Scientist: The target is an OmpA family protein from Bacteroidota, possibly just one domain of it: MAKRIFESGSAAILPASVPELKKALLTLKNNVNMGMEIRGHTDDVGTEKYNLALSEARAKAVYDYLVSGGIEPSRLSYTGMGETQPIADNNTPEGRKQNRRTEFKVIAN

The starting nanobody, numbered sequentially along its chain, is: QVQLVESGGGLVQAGGSLRLSCAASGFSLSTGNQYWYRQAPGKEREWVAAILGSGSITEYADSVKGRFTISRDNAKNTVYLQMNSLKPEDTAVYYCYVLQIDEYWGQGTQVTVSA

Predicted starting complex, target first:
């Protein structure tokens, strides 16, 4: 059973993430006027500067996948949010896992 | 048809170096994400290195950081893994993995590091 989306401490995409990425790619292909922002997030382990860079690299990895799949770069943007937008308790392993996430935000039309 | 062919593996003494190659045909590597994975006998396949997008971002597993370097030559449509200061624990089959629309795996190339 797949356990995580990215390798630990890395922007390398796990094979288990491919189904989610393919769904995003198909959505963009089927909606030619849609723009999308890819937002990367971390838990609070590590420095804020490190987590900002890691989250941006993770968002970029997804962006690069979508571009390689044929999506025009002008339809996409990517942003690293670092640890600044938790959705769960960083004091628990389960909360940290939930905070380590990638969001896809529709930004046009 | 898409094809990934790894080469450059072999037997080497600890402290030695090898350079692995992964040549792609049927698509261009220049904008996608490429990875090296390895699998030792009886163990799960583990991530080793990544080169992302235009090649400006490279990442490494902690166990190989400072010793291994991933690179890409877009004119040759080939990804490389330069492996230095090899250790017996680096012994594994090394796989090229490319993620574009779908995932593609090479056949693997054996690296054996003797004490």
């Amino acid at each position: 059973m797949a356990k995580r989306i990215f390798e630990s401490g890395s922007a390398a995409i796990l094979p288990a993430s491919v189904p989610e990425l393919k769904k995003a790619l198909l959505t963009l292909k089927n909606n030619v006027n849609m723009g999308m922002e890819i937002r990367g997030h971390t838990d609070d382990v590590g420095t804020e500067k490190y987590n900002l860079a890691l989250s941006e690299a993770r968002a970029k990895a997804v962006y690069d996948y979508l571009v390689s799949g044929g999506i025009e770069p002008s339809r996409l943007s990517y942003t690293g949010m670092g640890e600044t937008q938790p959705i769960a308790d960083n004091n628990t392993p389960e909360g940290r896992k939930q905070n380590r996430r990638t969001e896809f935000k529709v930004i046009a039309n | 048809q898409v094809q990934l062919v790894e080469s450059g593996g072999g037997l080497v003494q600890a402290g030695g170096s090898l350079r692995l190659s992964c040549a792609a045909s049927g698509f261009s590597l220049s904008t996608g994400n490429q990875y090296w994975y390895r699998q030792a006998p009886g163990k799960e396949r583990e991530w080793v290195a990544a080169i992302l997008g235009s090649g400006s971002i490279t990442e490494y597993a902690d166990s190989v950081k400072g010793r291994f370097t991933i690179s890409r030559d877009n004119a040759k449509n080939t990804v490389y893994l330069q492996m230095n200061s090899l250790k017996p624990e680096d012994t594994a089959v090394y796989y090229c993995y490319v993620l574009q629309i779908d995932e593609y795996w090479g056949q693997g190339t054996q690296v054996t590091v003797s004490a």

Colleague: All the structures and binding outcomes here come from a prediction model, not from measurement.

Scientist: The first candidate has Tyr35→Lys in the binder's CDR1. What happens?

Colleague: It is predicted to bind more weakly than the starting design. An aromatic ring gives way to a flexible, positively charged chain, but neither version is placed reliably on the target, so contacts cannot explain the drop.

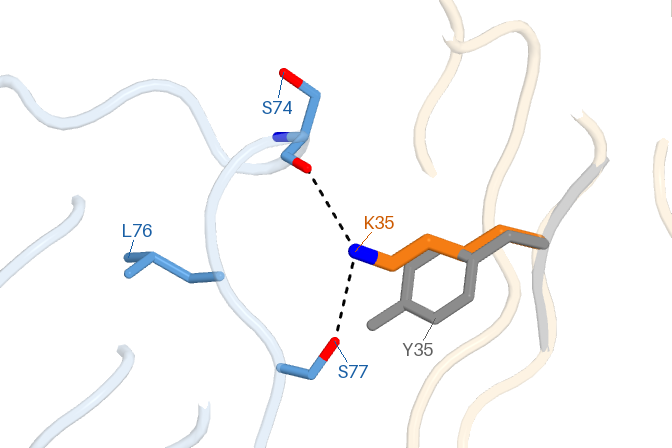
Tyr35→Lys near target Ser74, Leu76 and Ser77, with the old binder laid onto the new pose, the old side chain gray, the new one orange and target residues blue. Here and below, any dashes link polar atoms that lie close in one sampled model; the description keeps to bonds found in a majority of the models.

Scientist: What about Tyr97→Asp in CDR3?

Colleague: Predicted affinity falls. This trades a broad ring for a short acid, but how the binder docks is uncertain both before and after. We keep the starting design.

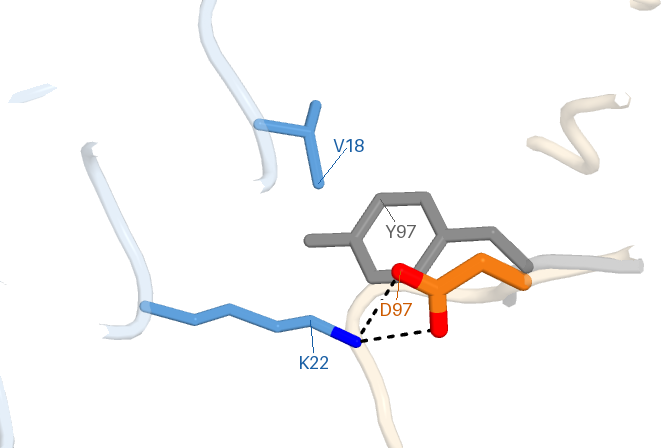
Tyr97→Asp near target Val18 and Lys22, with the old binder laid onto the new pose.

Scientist: And Tyr35→Phe, which removes only the hydroxyl?

Colleague: That is predicted to be damaging. The hydroxyl may matter, though without a trustworthy binding geometry I cannot name a partner for it.

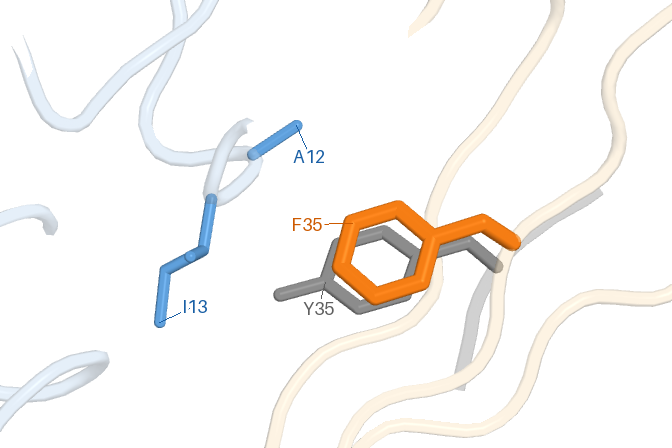
Tyr35→Phe with target Ala12 and Ile13.

Scientist: How does Asp102→Ser in CDR3 fare?

Colleague: Predicted affinity is about unchanged. Removing the negative charge leaves the binder's placement unresolved, and the starting sequence remains the best design so far.

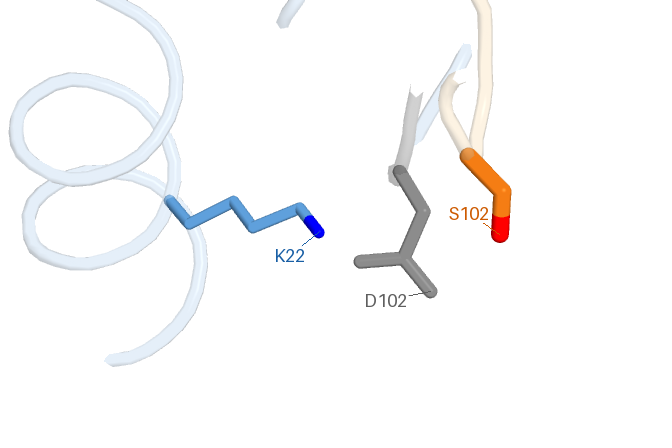
Asp102→Ser with target Lys22.

Scientist: What comes of Asn33→Tyr + Ile101→Val, in CDR1 and CDR3?

Colleague: This candidate is predicted to bind far more tightly and becomes the best design so far. The binder now has a well-defined position. Its Tyr33 lies against target Ala61 and Asp64 and hydrogen-bonds to Asp64. Its Val101 meets target Leu25 and Gly69, with a backbone hydrogen bond to Tyr65. Valine, a carbon shorter than isoleucine, may fit this helical surface more easily, but the two mutations arrive together and neither can take the credit alone.

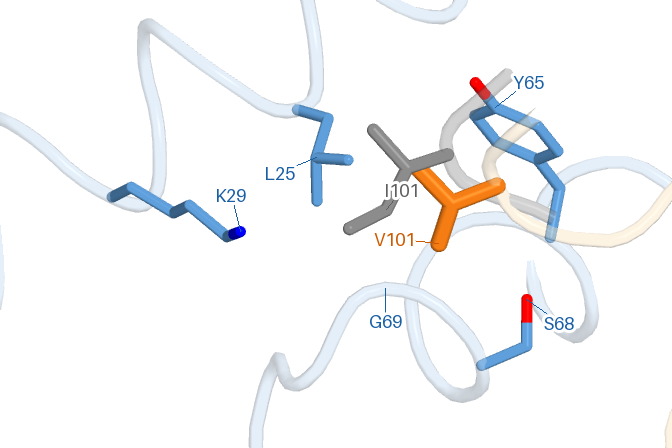
Ile101→Val with target Leu25, Lys29, Tyr65, Ser68 and Gly69.

Scientist: From there, what does Tyr33→His + Gln100→Leu do?

Colleague: The modelled interface improves, and both mutations are carried forward. Binder His33 still rests against target Ala61 and Asp64, but its hydrogen bond goes to the Ala61 backbone instead of Asp64. In CDR3, Leu100 only grazes target Tyr65 and Ser68, as glutamine did. The gain could come from the new hydrogen bond or from a less polar CDR3 edge; this pair cannot separate them.

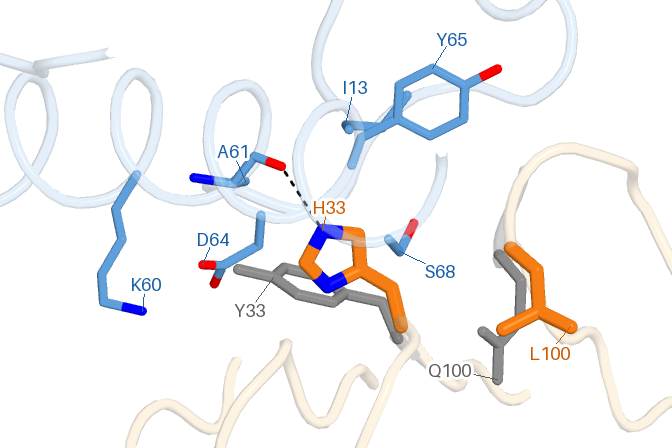
Tyr33→His + Gln100→Leu with target Ile13, Lys60, Ala61, Asp64, Tyr65 and Ser68.

Scientist: What about Ile57→Tyr in CDR2?

Colleague: It is predicted to be tolerated, with no real gain, so Ile57 stays. The ring keeps isoleucine's contact with target Ala57 and also reaches Ala11. Elsewhere, binder Tyr35 picks up target Ile13 while binder Glu103 loses Val18. There seems to be room for bulk here, but little reward.

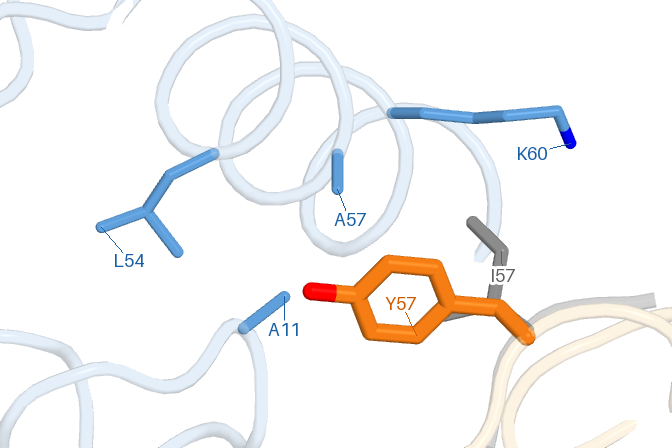
Ile57→Tyr with target Ala11, Leu54, Ala57 and Lys60.

Scientist: Suppose the next mutation is Tyr35→Ala?

Colleague: Predicted affinity falls. In the best design so far, Tyr35 sits against Ala12 in a target loop and hydrogen-bonds to the backbone of Ile13. Alanine is too short for either. Binder Leu52 gains contact with Ala12, which apparently does not compensate, and binder His33 slips off Asp64.

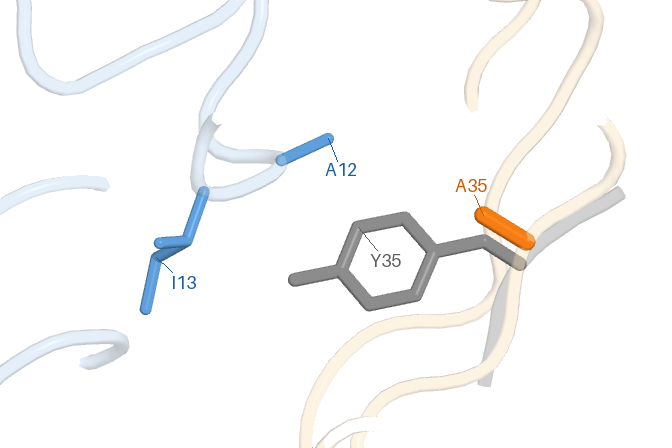
Tyr35→Ala with target Ala12 and Ile13.

Scientist: And Leu99→Phe + Leu100→Met, side by side in CDR3?

Colleague: The modelled interface deteriorates sharply, and the binder no longer docks convincingly. Leu99 had nestled among target Ile13, Val18 and Tyr65, a hydrophobic patch well suited to leucine, while Leu100 was peripheral. I suspect the larger, rigid phenylalanine crowds that patch, although methionine may contribute. Both leucines stay.

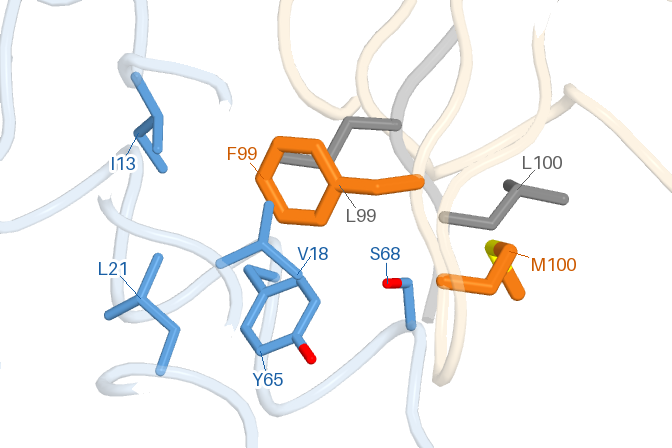
Leu99→Phe + Leu100→Met with target Ile13, Val18, Leu21, Tyr65 and Ser68.

Scientist: How does Gly53→Tyr + Ser54→Phe in CDR2 turn out?

Colleague: It is predicted to bind more weakly than the best design so far. Tyr53 merely brushes target Asp64, as glycine did. Phe54 presses against Asp64, whereas serine only skimmed it and Lys60. Meanwhile, binder His33 loses its packing against Ala61 and Asp64. A greasy ring is a poor partner for a carboxylate, and losing glycine may strain the loop, so either mutation could be responsible.

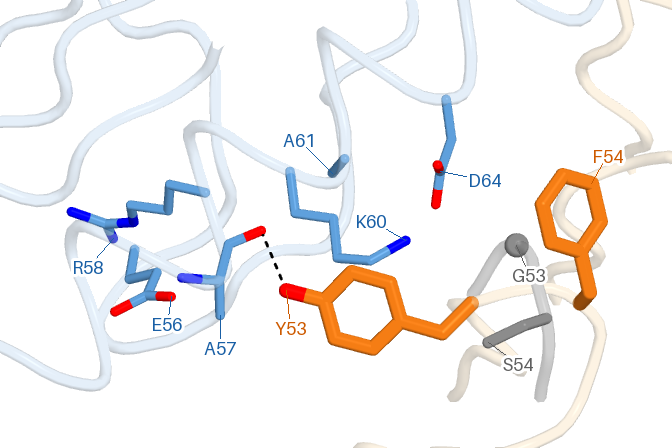
Gly53→Tyr + Ser54→Phe with target Glu56, Ala57, Arg58, Lys60, Ala61 and Asp64.

Scientist: What is the result of Tyr97→Trp + Val101→Thr?

Colleague: The pair is predicted to be damaging. Trp97 keeps tyrosine's contact with target Pro15 and adds Val18. Thr101 retains valine's contacts with Leu25 and Gly69 and the backbone bond to Tyr65. Binder Tyr35 gains Ile13, and binder Glu103 loses Val18. These contacts don't explain the decline. Threonine's hydroxyl may be unwelcome beside target Leu25, or tryptophan may fit awkwardly.

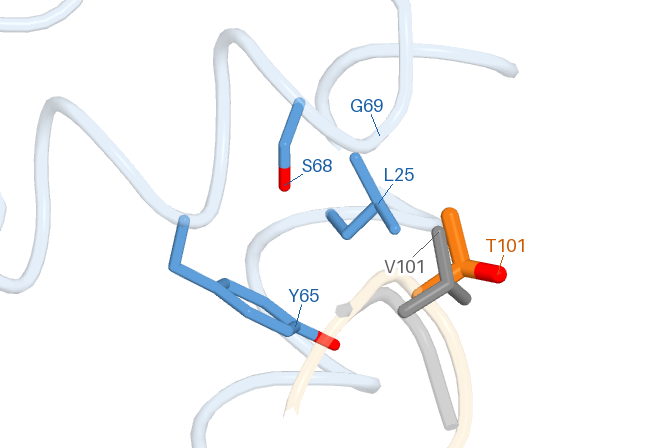
Val101→Thr with target Leu25, Tyr65, Ser68 and Gly69.

Scientist: What does Tyr35→Phe do in the best design so far?

Colleague: Predicted affinity drops. The ring still lies on target Ala12, but the hydrogen bond to the Ile13 backbone disappears. Since only the hydroxyl is removed, this is good evidence that the bond matters and a ring alone is not enough.

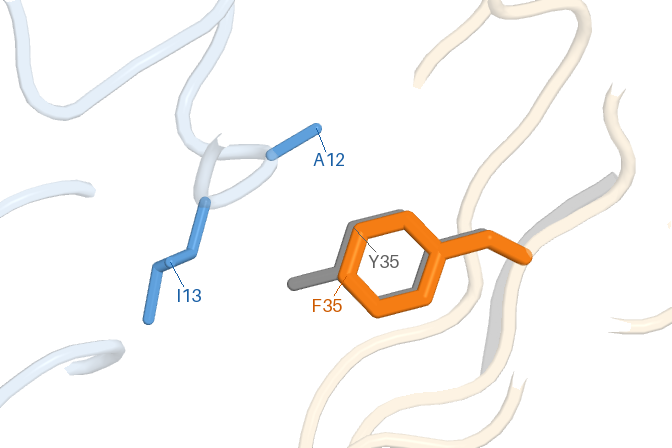
Tyr35→Phe with target Ala12 and Ile13.

Scientist: And Leu52→Met in CDR2?

Colleague: It scores about level in the predictions, so Leu52 remains. Both side chains cover target Ala11, which seems to accept either hydrophobic partner. Binder Tyr35 gains Ile13, while binder His33 and Glu103 lose their contacts with Asp64 and Val18, respectively.

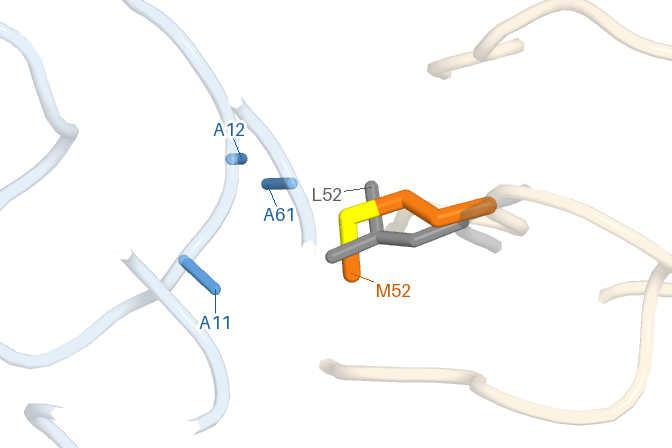
Leu52→Met with target Ala11, Ala12 and Ala61.

Scientist: What happens with Glu103→Gly in CDR3?

Colleague: It is predicted to be advantageous, giving a new best design so far. Glutamate had leaned on target Val18, whereas glycine makes no lasting contact, and binder His33 also lets go of Asp64. The gain may come from removing a charge beside a hydrophobic residue, or from letting CDR3 bend more freely.

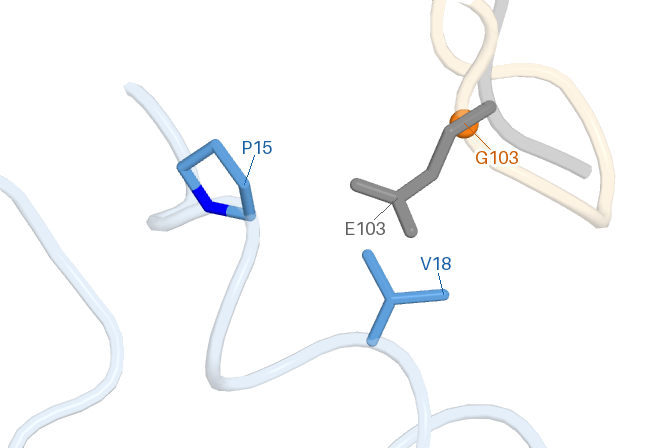
Glu103→Gly with target Pro15 and Val18.

Scientist: Where does His33→Ser + Val101→Pro lead?

Colleague: Predicted affinity falls steeply. Ser33 loses histidine's packing and hydrogen bond with target Ala61. Val101 had been touching target Lys22 and Leu25; Pro101 touches Leu25, Tyr65 and Gly69 instead, keeping the backbone bond to Tyr65. Proline's rigid ring might distort CDR3, but the cost cannot be assigned to one mutation, and neither is kept.

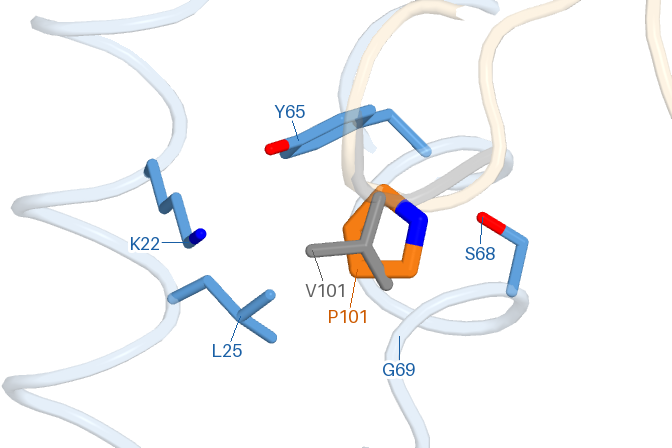
Val101→Pro with target Lys22, Leu25, Tyr65, Ser68 and Gly69.

Scientist: How about Thr31→Arg + Tyr35→Trp, both in CDR1?

Colleague: That candidate is predicted to bind much more weakly. Arg31, like threonine, hardly reaches target Ser68. Trp35 covers Ala12 and Ile13 but lacks tyrosine's hydrogen bond to the Ile13 backbone, and binder Glu59 loses its own bond to the Ala12 backbone. The larger ring plausibly disturbs the pairing with this loop, consistent with the other replacements of Tyr35, though arginine may share the blame.

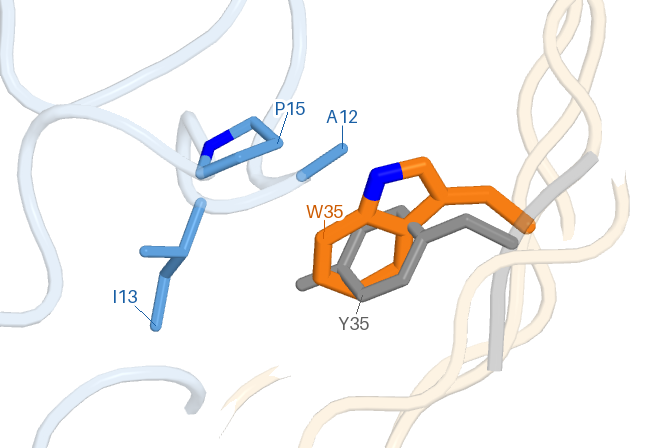
Tyr35→Trp with target Ala12, Ile13 and Pro15.

Scientist: And Asp102→Glu?

Colleague: Predicted binding is essentially the same, so Asp102 stays. Both acids form a salt bridge with target Lys22. The longer glutamate also lies against that lysine, and binder His33 regains Asp64, without a net benefit. Either length seems to serve.

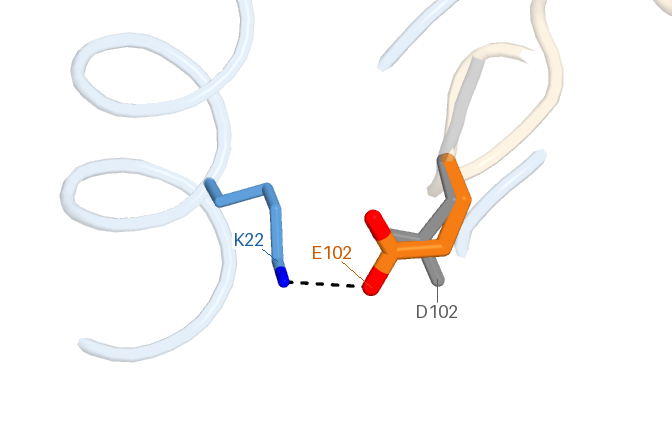
Asp102→Glu with target Lys22.

Scientist: What does His33→Val do?

Colleague: It is predicted to bind more tightly and is carried forward. Valine gives up histidine's packing and hydrogen bond with target Ala61 and has no persistent contact of its own. However, binder Tyr35 gains Ile13 and binder Leu52 gains Ala12, while binder Glu59 loses its bond to the Ala12 backbone. A compact hydrophobic residue may help its neighbors settle against the target loop. This also suggests that losing the Ala61 contacts does not by itself explain the serine and proline candidate.

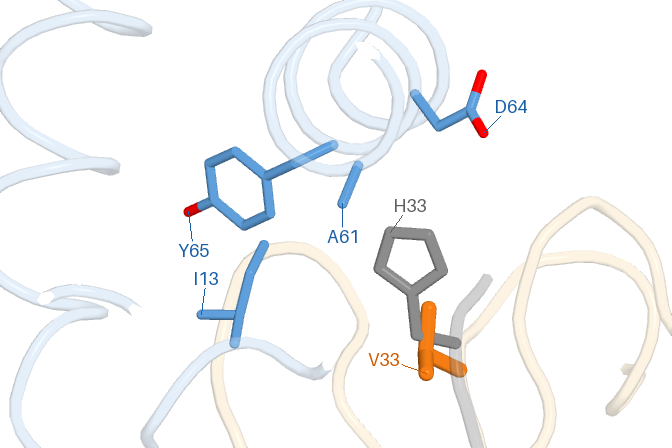
His33→Val with target Ile13, Ala61, Asp64 and Tyr65.

Scientist: Which design is the best overall?

Colleague: That last one, which differs from the start by Asn33→Val + Gln100→Leu + Ile101→Val + Glu103→Gly. It is predicted to bind far more tightly than the starting nanobody, with a confidently modelled interface.

Its sequence is: QVQLVESGGGLVQAGGSLRLSCAASGFSLSTGVQYWYRQAPGKEREWVAAILGSGSITEYADSVKGRFTISRDNAKNTVYLQMNSLKPEDTAVYYCYVLLVDGYWGQGTQVTVSA

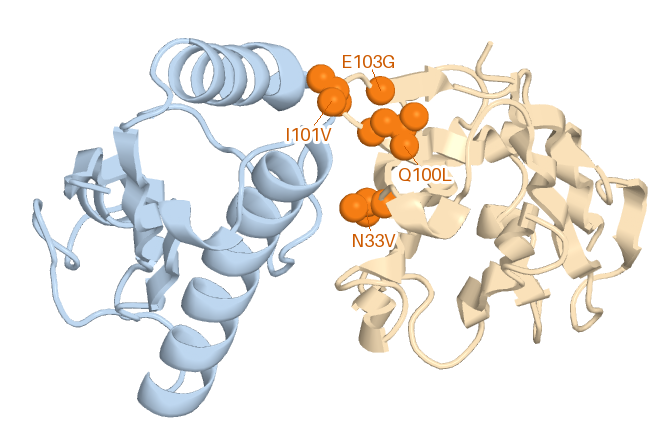
The whole final complex, with the target pale blue, the binder pale orange and the side chains that differ from the start as orange spheres.

Scientist: So what does this target want from a binder?

Colleague: The predictions favor hydrogen bonds along its loop and well-fitted hydrophobic side chains on the adjoining helices. At the loop, the clearest preference is for binder Tyr35, whose ring covers target Ala12 and Ile13 while its hydroxyl bonds to the Ile13 backbone. Leucine or methionine at binder position 52 covers Ala11. Binder Glu59 hydrogen-bonds to Ser10 and the Ala11 backbone, framework Tyr37 bonds to Glu7, and framework Trp47 lies across Glu7, Ser10 and Ala12, though those three binder residues are never varied.

On the helices, the binder's aromatic Tyr37, Tyr97 and Trp105 surround target Pro15. Binder Leu99 fills the patch formed by Ile13, Val18 and Tyr65, and binder Val101 meets Lys22 and Leu25 while its backbone bonds to Tyr65. Either acid at binder position 102 pairs with Lys22. Valine at 33 and glycine at 103 are favored even without steady target contacts.

The predictions argue against replacing Tyr35. More tentatively, because these come from paired mutations, they disfavor bulky rings at binder positions 53, 54 and 99, tryptophan at 97, and threonine or proline at 101. Extra contact alone is no guide to predicted affinity here; the fit and chemistry of each side chain appear to matter more.